The target is the bacterial enamine deaminase RidA: MYGNFIFLAGEDSKDPNTQRVQGSTVVEQAEHLFQNMKATLESLGSSLNNVIKYTVYLKDPRDRMNYQEARVNYLPQNPPSTLIMGVDLAEPEMLIEIDATAVIPERNK

The starting nanobody, numbered sequentially along its chain, is: QLQLVESGGGLVQAGGSMRLSCAASRNDGVTPMGWHRQAPGKQRELVAKIISGVPLYADSVKGRFTISRDNTKNTVYLQMNSLKVEDTAVYYCAAFDRNTLQLYWGQGTQVTVSS

Co-folded model of the target and the binder:
């Protein structure tokens, strides 16, 4: 059902104005990434709490735990996810990218 | 397993200060620790957290709130200064246990800021 779903393109830690990758560690990049995702979802009438599925791409498998430590406060509901590691990303300094699907919440009854 | 005991909270006038505390039953492998809040009719939101000794804050509280952690007591503190009516919420302690890969929550404490 298209009307209730938001399909985010790959989210990253880039500053929306300068397009520079923000953060030098996976934790720093993930923090910026989740703030970018939050802002985008809220501008569309949704929120991080309304994420229903996400896919995480990590460059370095050794960053898995540090990524989780950054993620847990943003997606505490932990919706269905896939974690893919050991991949190169669009920019050499990028350590993480996330695809996400969210819903626009229905008005309560 | 991981138990979080919150203290602090209550009623305070706008412009006032309050300190919240949260003690975890264990300290090994527990990071990040932090605070979320839920105002009436709103979703729970991250207020502040401390991860590997580095504090992070929501924009709405930067400069007014300070998070700190006592590693010897595995306790996190939230010093809230220059409180506003908009800060009225139930404040929840949250802690991530790397051993279980779970985020644990306290029961919440009410902070009410009156004008």
């Amino acid at each position: 059902m298209y009307g209730n779903f938001i399909f985010l393109a790959g989210e990253d830690s880039k500053d929306p104005n300068t397009q520079r990758v923000q953060g030098s560690t996976v934790v720093e990049q993930a923090e910026h990434l989740f703030q970018n995702m939050k802002a985008t979802l809220e501008s569309l009438g949704s929120s991080l709490n309304n994420v229903i599925k996400y896919t995480v791409y990590l460059k370095d498998p050794r960053d898995r735990m540090n990524y989780q430590e950054a993620r847990v406060n943003y997606l505490p509901q932990n919706p269905p996810s896939t974690l893919i590691m050991g991949v190169d990303l669009a920019e050499p300094e990028m350590l993480i990218e996330i695809d996400a699907t969210a819903v626009i919440p229905e008005r309560n009854k | 397993q991981l138990q979080l005991v919150e203290s602090g909270g209550g009623l305070v006038q706008a412009g006032g200060s309050m300190r919240l505390s949260c003690a975890a039953s264990r300290n090994d492998g527990v990071t990040p620790m932090g605070w979320h809040r839920q105002a009436p009719g709103k979703q729970r939101e991250l207020v502040a957290k401390i991860i590997s000794g580095v504090p992070l804050y929501a924009d709405s509280v930067k400069g007014r709130f300070t998070i700190s952690r006592d590693n010897t007591k595995n306790t996190v503190y939230l010093q809230m200064n220059s409180l506003k009516v908009e800060d009225t919420a139930v404040y929840y302690c949250a802690a991530f246990d790397r051993n279980t890969l779970q985020l644990y929550w306290g029961q919440g404490t009410q902070v009410t800021v009156s004008s």

Every structure and outcome here is a computed prediction, and none has been checked by experiment.

What does I51H, in the binder's CDR2, do to the starting design?

Result: The mutant ranks far worse. I51 rests against target E69, whereas the histidine version cannot be placed on the target with confidence, so there are no new contacts to explain the loss. The starting design remains the running best.

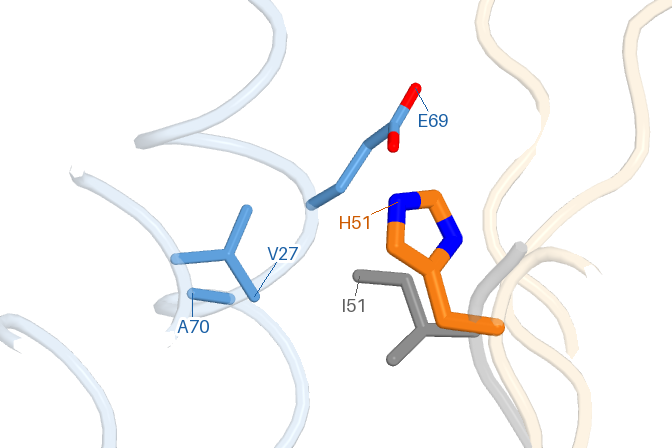
I51H is overlaid on the earlier pose, with the old side chain in gray, the new one in orange, and target V27, E69 and A70 in blue. Each close-up shows one of several predicted models, with close polar atoms joined by dashes; the text counts only contacts that most of the models share.

How does a negative charge in CDR3, L101E, fare?

Result: The predicted effect is positive. Like leucine, glutamate lies against target M65, but it also forms a salt bridge with target R64, the likely source of the gain. Elsewhere, binder F96 picks up contact with M65, and binder K49 loses a hydrogen bond to target N73. This mutant becomes the running best.

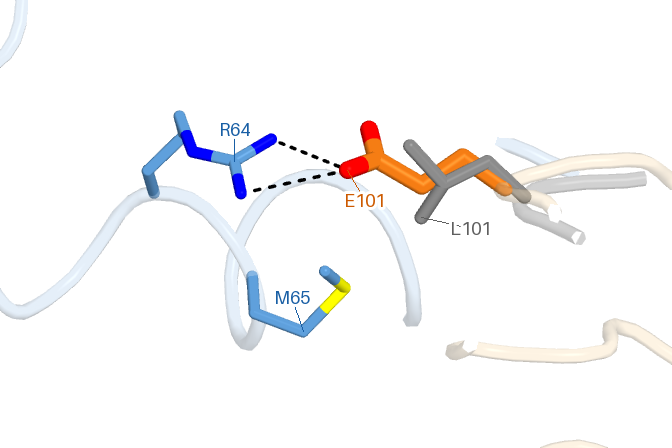
L101E is shown with target R64 and M65.

What happens when CDR1 and CDR2 change together, in T31K/L56Y?

Result: The pair ranks worse and is dropped. Binder K31 only grazes target E69, as threonine does, and Y56 takes over leucine's contact with target E31. Binder I51 loses its packing against E69, but neither substitution can be blamed individually.

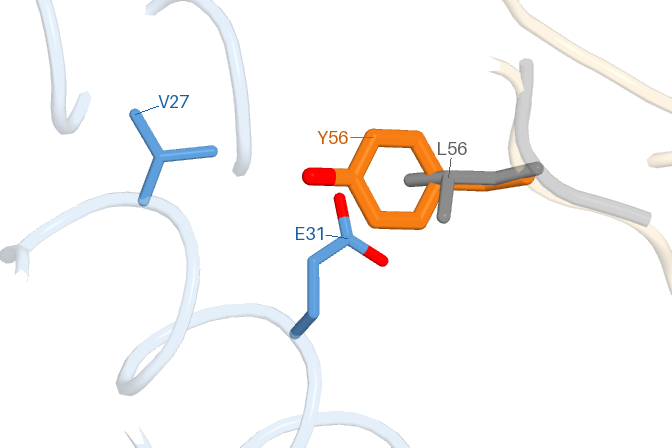
L56Y appears beside target V27 and E31.

Can a small polar residue stand in for a CDR3 aromatic ring, as in F96T?

Result: The substitution is predicted to be severely damaging. F96 spreads across target M65, Q68, E69 and V72, and with threonine no reliable complex emerges. A short side chain probably cannot cover this stretch of helix.

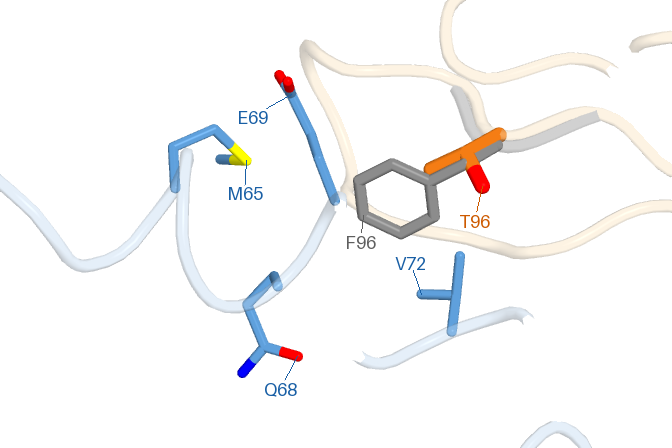
F96T is overlaid on the earlier pose near target M65, Q68, E69 and V72.

What about P32D, which trades a CDR1 proline for an acid?

Result: The calculation strongly disfavors it. P32 sits against target E69 and V72, while the mutant's position is uncertain. Aspartate would remove a compact nonpolar ring and may also be repelled by E69.

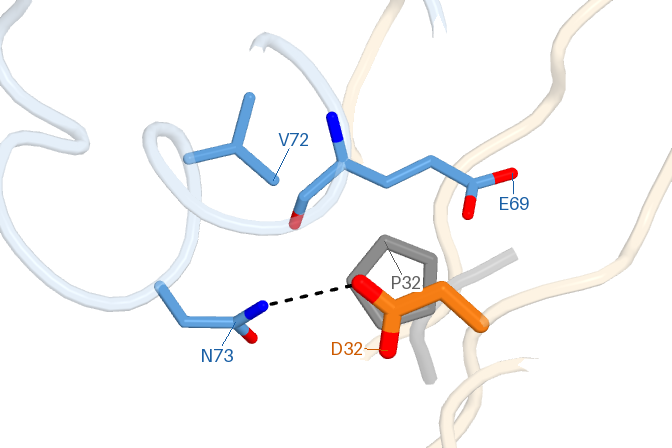
P32D is shown with target E69, V72 and N73.

How does an aromatic ring in CDR2, I51F, compare with the branched side chain?

Result: This mutant is predicted to bind far more weakly. In the running best, I51 contacts target E69 and A70; with phenylalanine, the binding arrangement is unresolved. The ring may fit poorly so close to the helix.

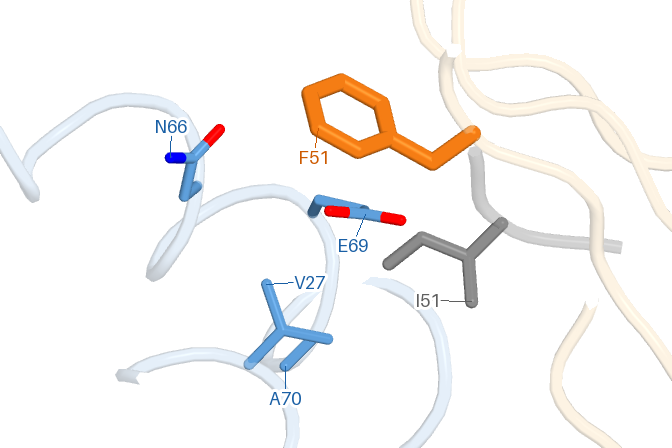
I51F appears with target V27, N66, E69 and A70.

Suppose the CDR1 proline becomes tyrosine, P32Y: what follows?

Result: The predicted effect is strongly negative. Proline's fit against target E69 and V72 gives way to an interface that cannot be modelled reliably. Since tyrosine is neutral, the need here seems to go beyond avoiding charge, perhaps to proline's shape or rigidity.

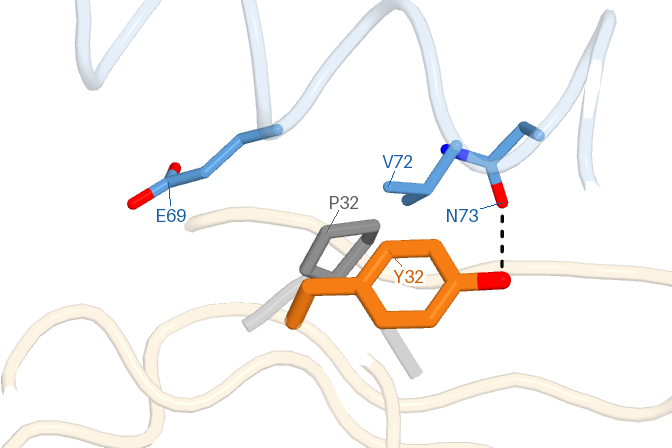
P32Y is drawn beside target E69, V72 and N73.

What does a larger side chain at the base of CDR3, A94L, do?

Result: It ranks far worse. A94 scarcely reaches target N73, yet the leucine mutant has no dependable placement. So slight a contact does not explain the loss, though leucine might crowd the binder's own structure.

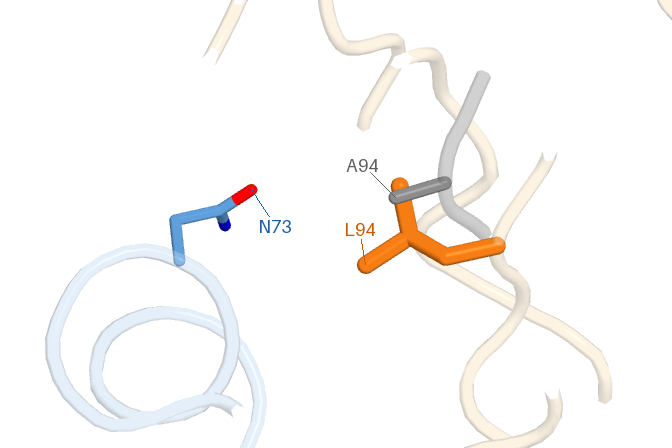
A94L is shown with target N73.

How does tryptophan fare in CDR2, as I51W?

Result: It is heavily disfavored by the calculation. Isoleucine lies against target E69 and A70, but tryptophan yields no convincing complex. As with phenylalanine, a large hydrophobic ring plausibly needs more room than is available.

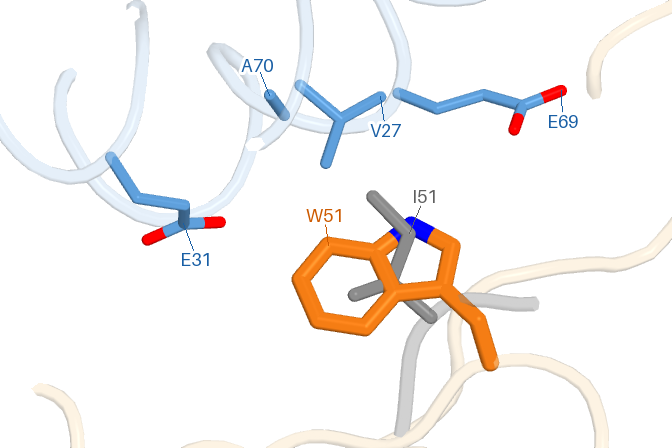
I51W is overlaid on the earlier pose near target V27, E31, E69 and A70.

What is the effect of putting an acid in CDR2 with L56E?

Result: Much weaker binding is predicted. L56 leans on target E31, and the mutant cannot be positioned with any certainty. Repulsion between neighboring glutamates is a reasonable inference.

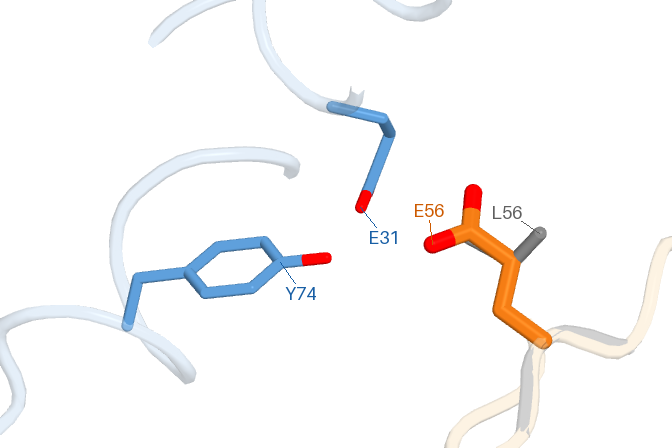
L56E is overlaid on the earlier pose beside target E31 and Y74.

And if that side chain is shortened instead, with L56V?

Result: The mutant ranks better. Where leucine presses against target E31, valine only brushes E31 and target Y74. No added packing explains the gain; a small neutral residue may simply be easier to accommodate. The running best now carries L56V/L101E.

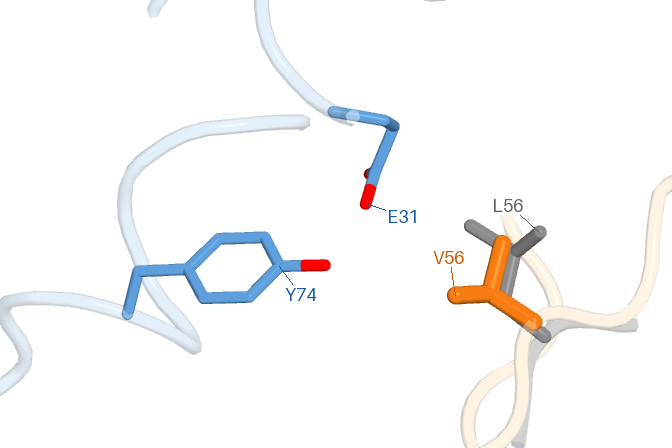
L56V is shown with target E31 and Y74.

What comes of removing the CDR1 proline's ring altogether, in P32G?

Result: The change is predicted to be highly damaging. Glycine loses target V72 and hardly meets target E69. Binder T31 gains a hydrogen bond to E69 and binder F96 gains contact with target Q68, but framework Q43 and R44 lose interactions with the target loop bearing S47 and N49. Such distant changes suggest that proline helps set how the whole binder sits.

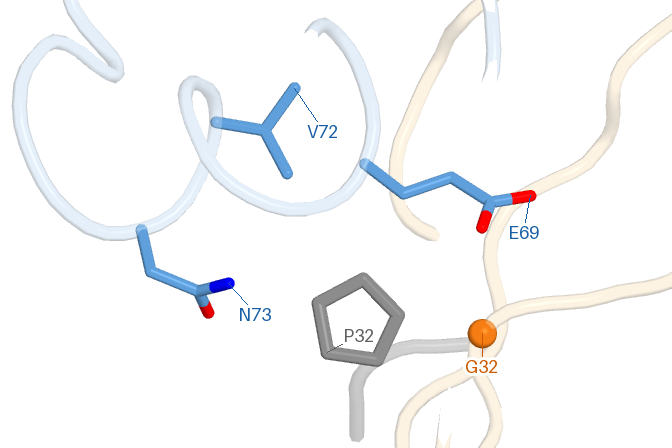
P32G appears with target E69, V72 and N73.

With V56 in place, what does returning to leucine in CDR3, E101L, do?

Result: The predicted effect is negative. Leucine keeps the contact with target M65 but gives up the salt bridge to target R64, and binder F96 slips off M65. This mirrors the forward substitution and supports a role for the charge pair, so E101 stays.

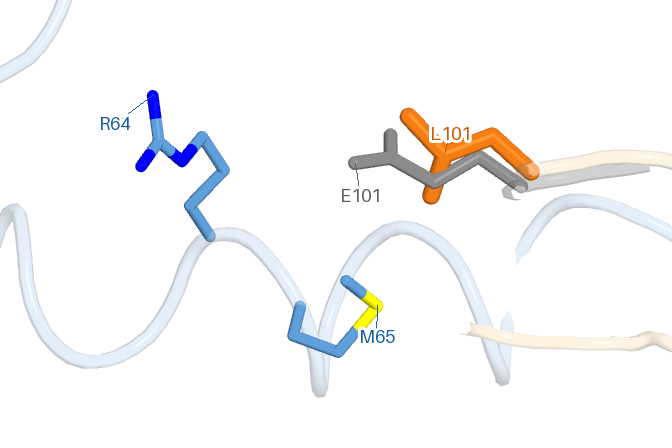
E101L is drawn with target R64 and M65.

How does the far end of CDR3 respond to L103Y?

Result: The mutant ranks far worse. L103 nestles against target V72 and P76, whereas tyrosine leaves the complex poorly defined. This nonpolar patch probably suits leucine better than a longer ring with a polar tip.

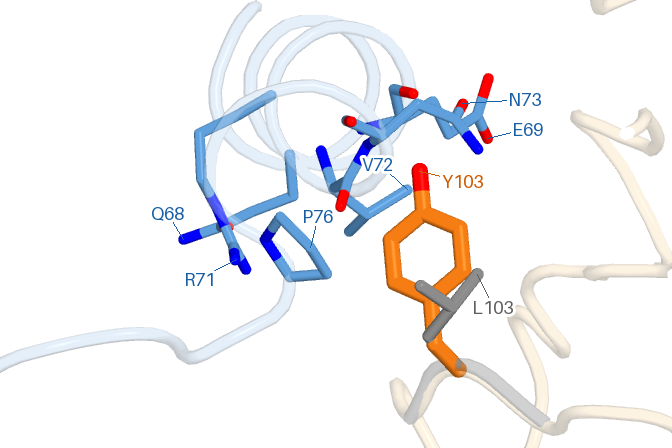
L103Y is overlaid on the earlier pose near target Q68, E69, R71, V72, N73 and P76.

Can histidine take the place of the CDR3 arginine, in R98H?

Result: The calculation disfavors this by a wide margin. R98 lies along target M65 and E69 and forms a salt bridge with the latter; the mutant gives no trustworthy arrangement. Histidine, shorter and mostly uncharged, is unlikely to reproduce that pairing.

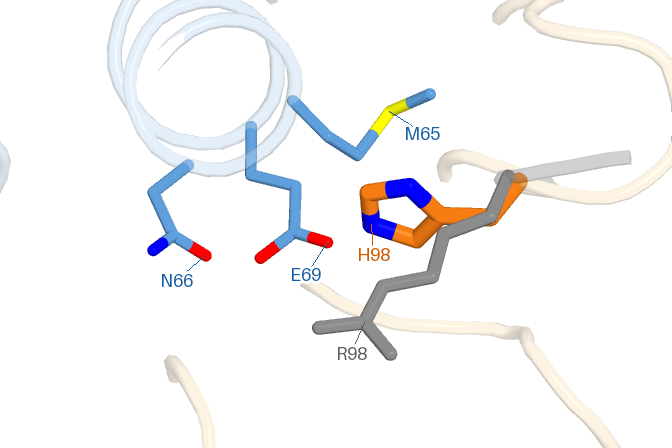
R98H is overlaid on the earlier pose near target M65, N66 and E69.

What do polar substitutions in CDR1 and CDR2, T31N/I51H, do together?

Result: The pair is predicted to be advantageous and joins the running best. Binder N31 hydrogen-bonds to target E69, which threonine only skims. H51 keeps isoleucine's contacts with target V27, E69 and A70 and adds its own hydrogen bond to E69, while binder K49 gains contact with target Y74. I51H alone ranks far worse in the starting design, so its effect appears to depend on context. That context now differs at binder positions 31, 56 and 101, and T31N cannot take sole credit.

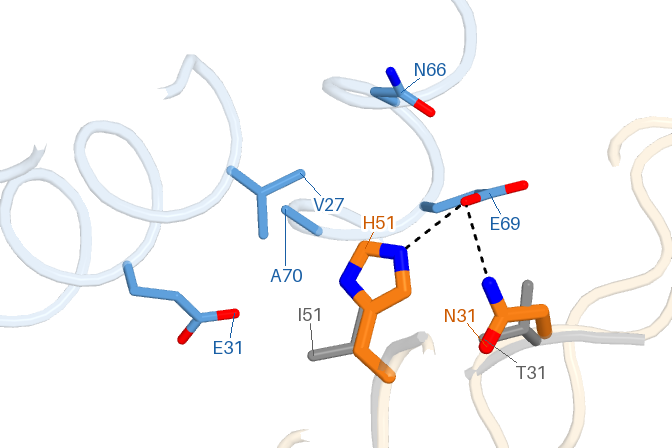
T31N/I51H is shown with target V27, E31, N66, E69 and A70.

What if CDR2 and CDR3 both become more hydrophobic, with H51M/R98V?

Result: Binding is predicted to be far weaker, and the pair is set aside. Methionine and valine cannot replace H51's hydrogen bond and R98's salt bridge to target E69, and no credible complex is found. Losing these partners for E69 is a likely cause, though the substitutions' shares cannot be separated.

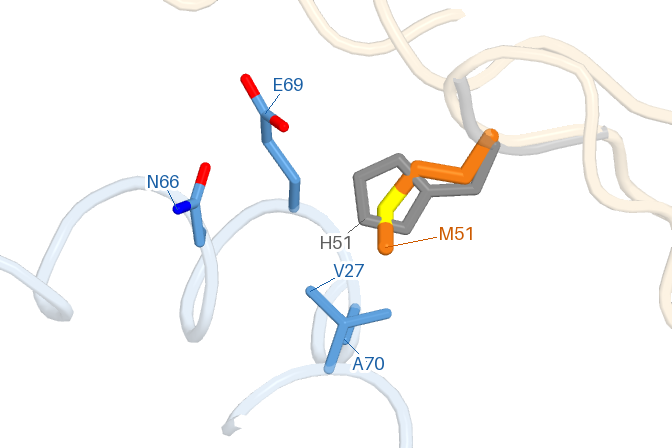
H51M is overlaid on the earlier pose near target V27, N66, E69 and A70.

Does another nonpolar residue serve in place of the CDR1 proline, as in P32L?

Result: It ranks far worse, so proline stays. Leucine holds on to target E69 but not V72. Binder R98 gains a hydrogen bond to target N66 and packing against E69, yet binder L46 and K49 lose target Y74, and the backbone of binder R44 loses its hydrogen bond to target N49. As with glycine, the binder seems to shift.

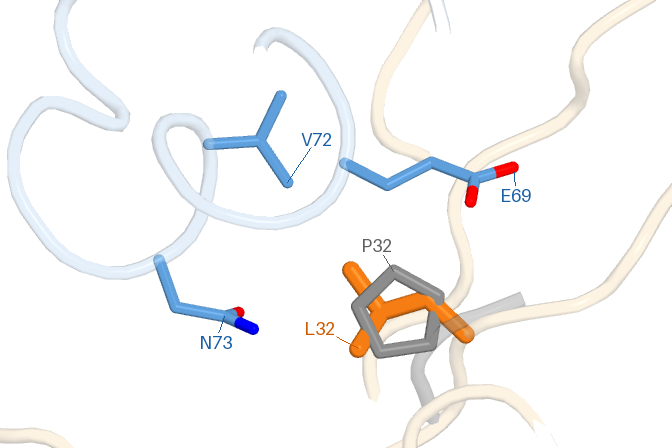
P32L appears beside target E69, V72 and N73.

The best design overall carries T31N/I51H/L56V/L101E, ranks far better than the start, and has a confidently predicted interface: QLQLVESGGGLVQAGGSMRLSCAASRNDGVNPMGWHRQAPGKQRELVAKIHSGVPVYADSVKGRFTISRDNTKNTVYLQMNSLKVEDTAVYYCAAFDRNTEQLYWGQGTQVTVSS

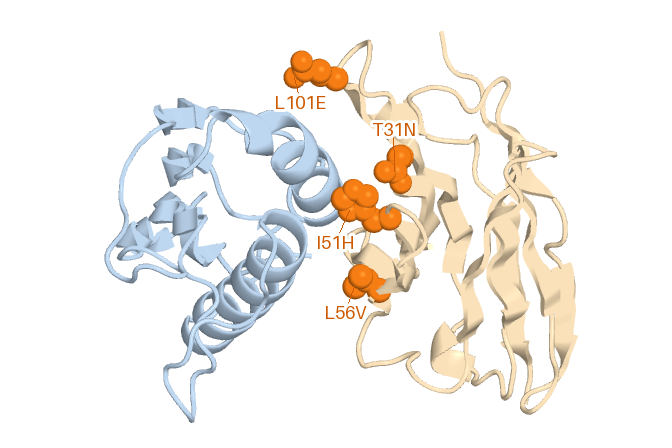
The final complex shows the target in pale blue and the binder in pale orange, with side chains that differ from the start as orange spheres.

What, then, does this target want from a binder? The predictions favor surrounding target E69 with polar partners: a salt bridge from binder R98 and hydrogen bonds from N31 and H51, the latter two taken together. They also favor an acid at binder position 101, facing target R64. Nonpolar coverage comes from binder P32, F96 and L103, which meet around target V72.

Other modelled contacts are untested by substitution. Binder K49 pairs with target E31, framework H36 and L46 lie against target N73, framework Q43 and R44 hold target N49, and framework W105 rests on target P76.

The predictions favor small side chains where the binder only just reaches the target, with valine at 56 and alanine at 94. They disfavor an acid at binder position 56, phenylalanine or tryptophan at 51, threonine at 96, histidine at 98, tyrosine at 103, and every replacement tried for P32.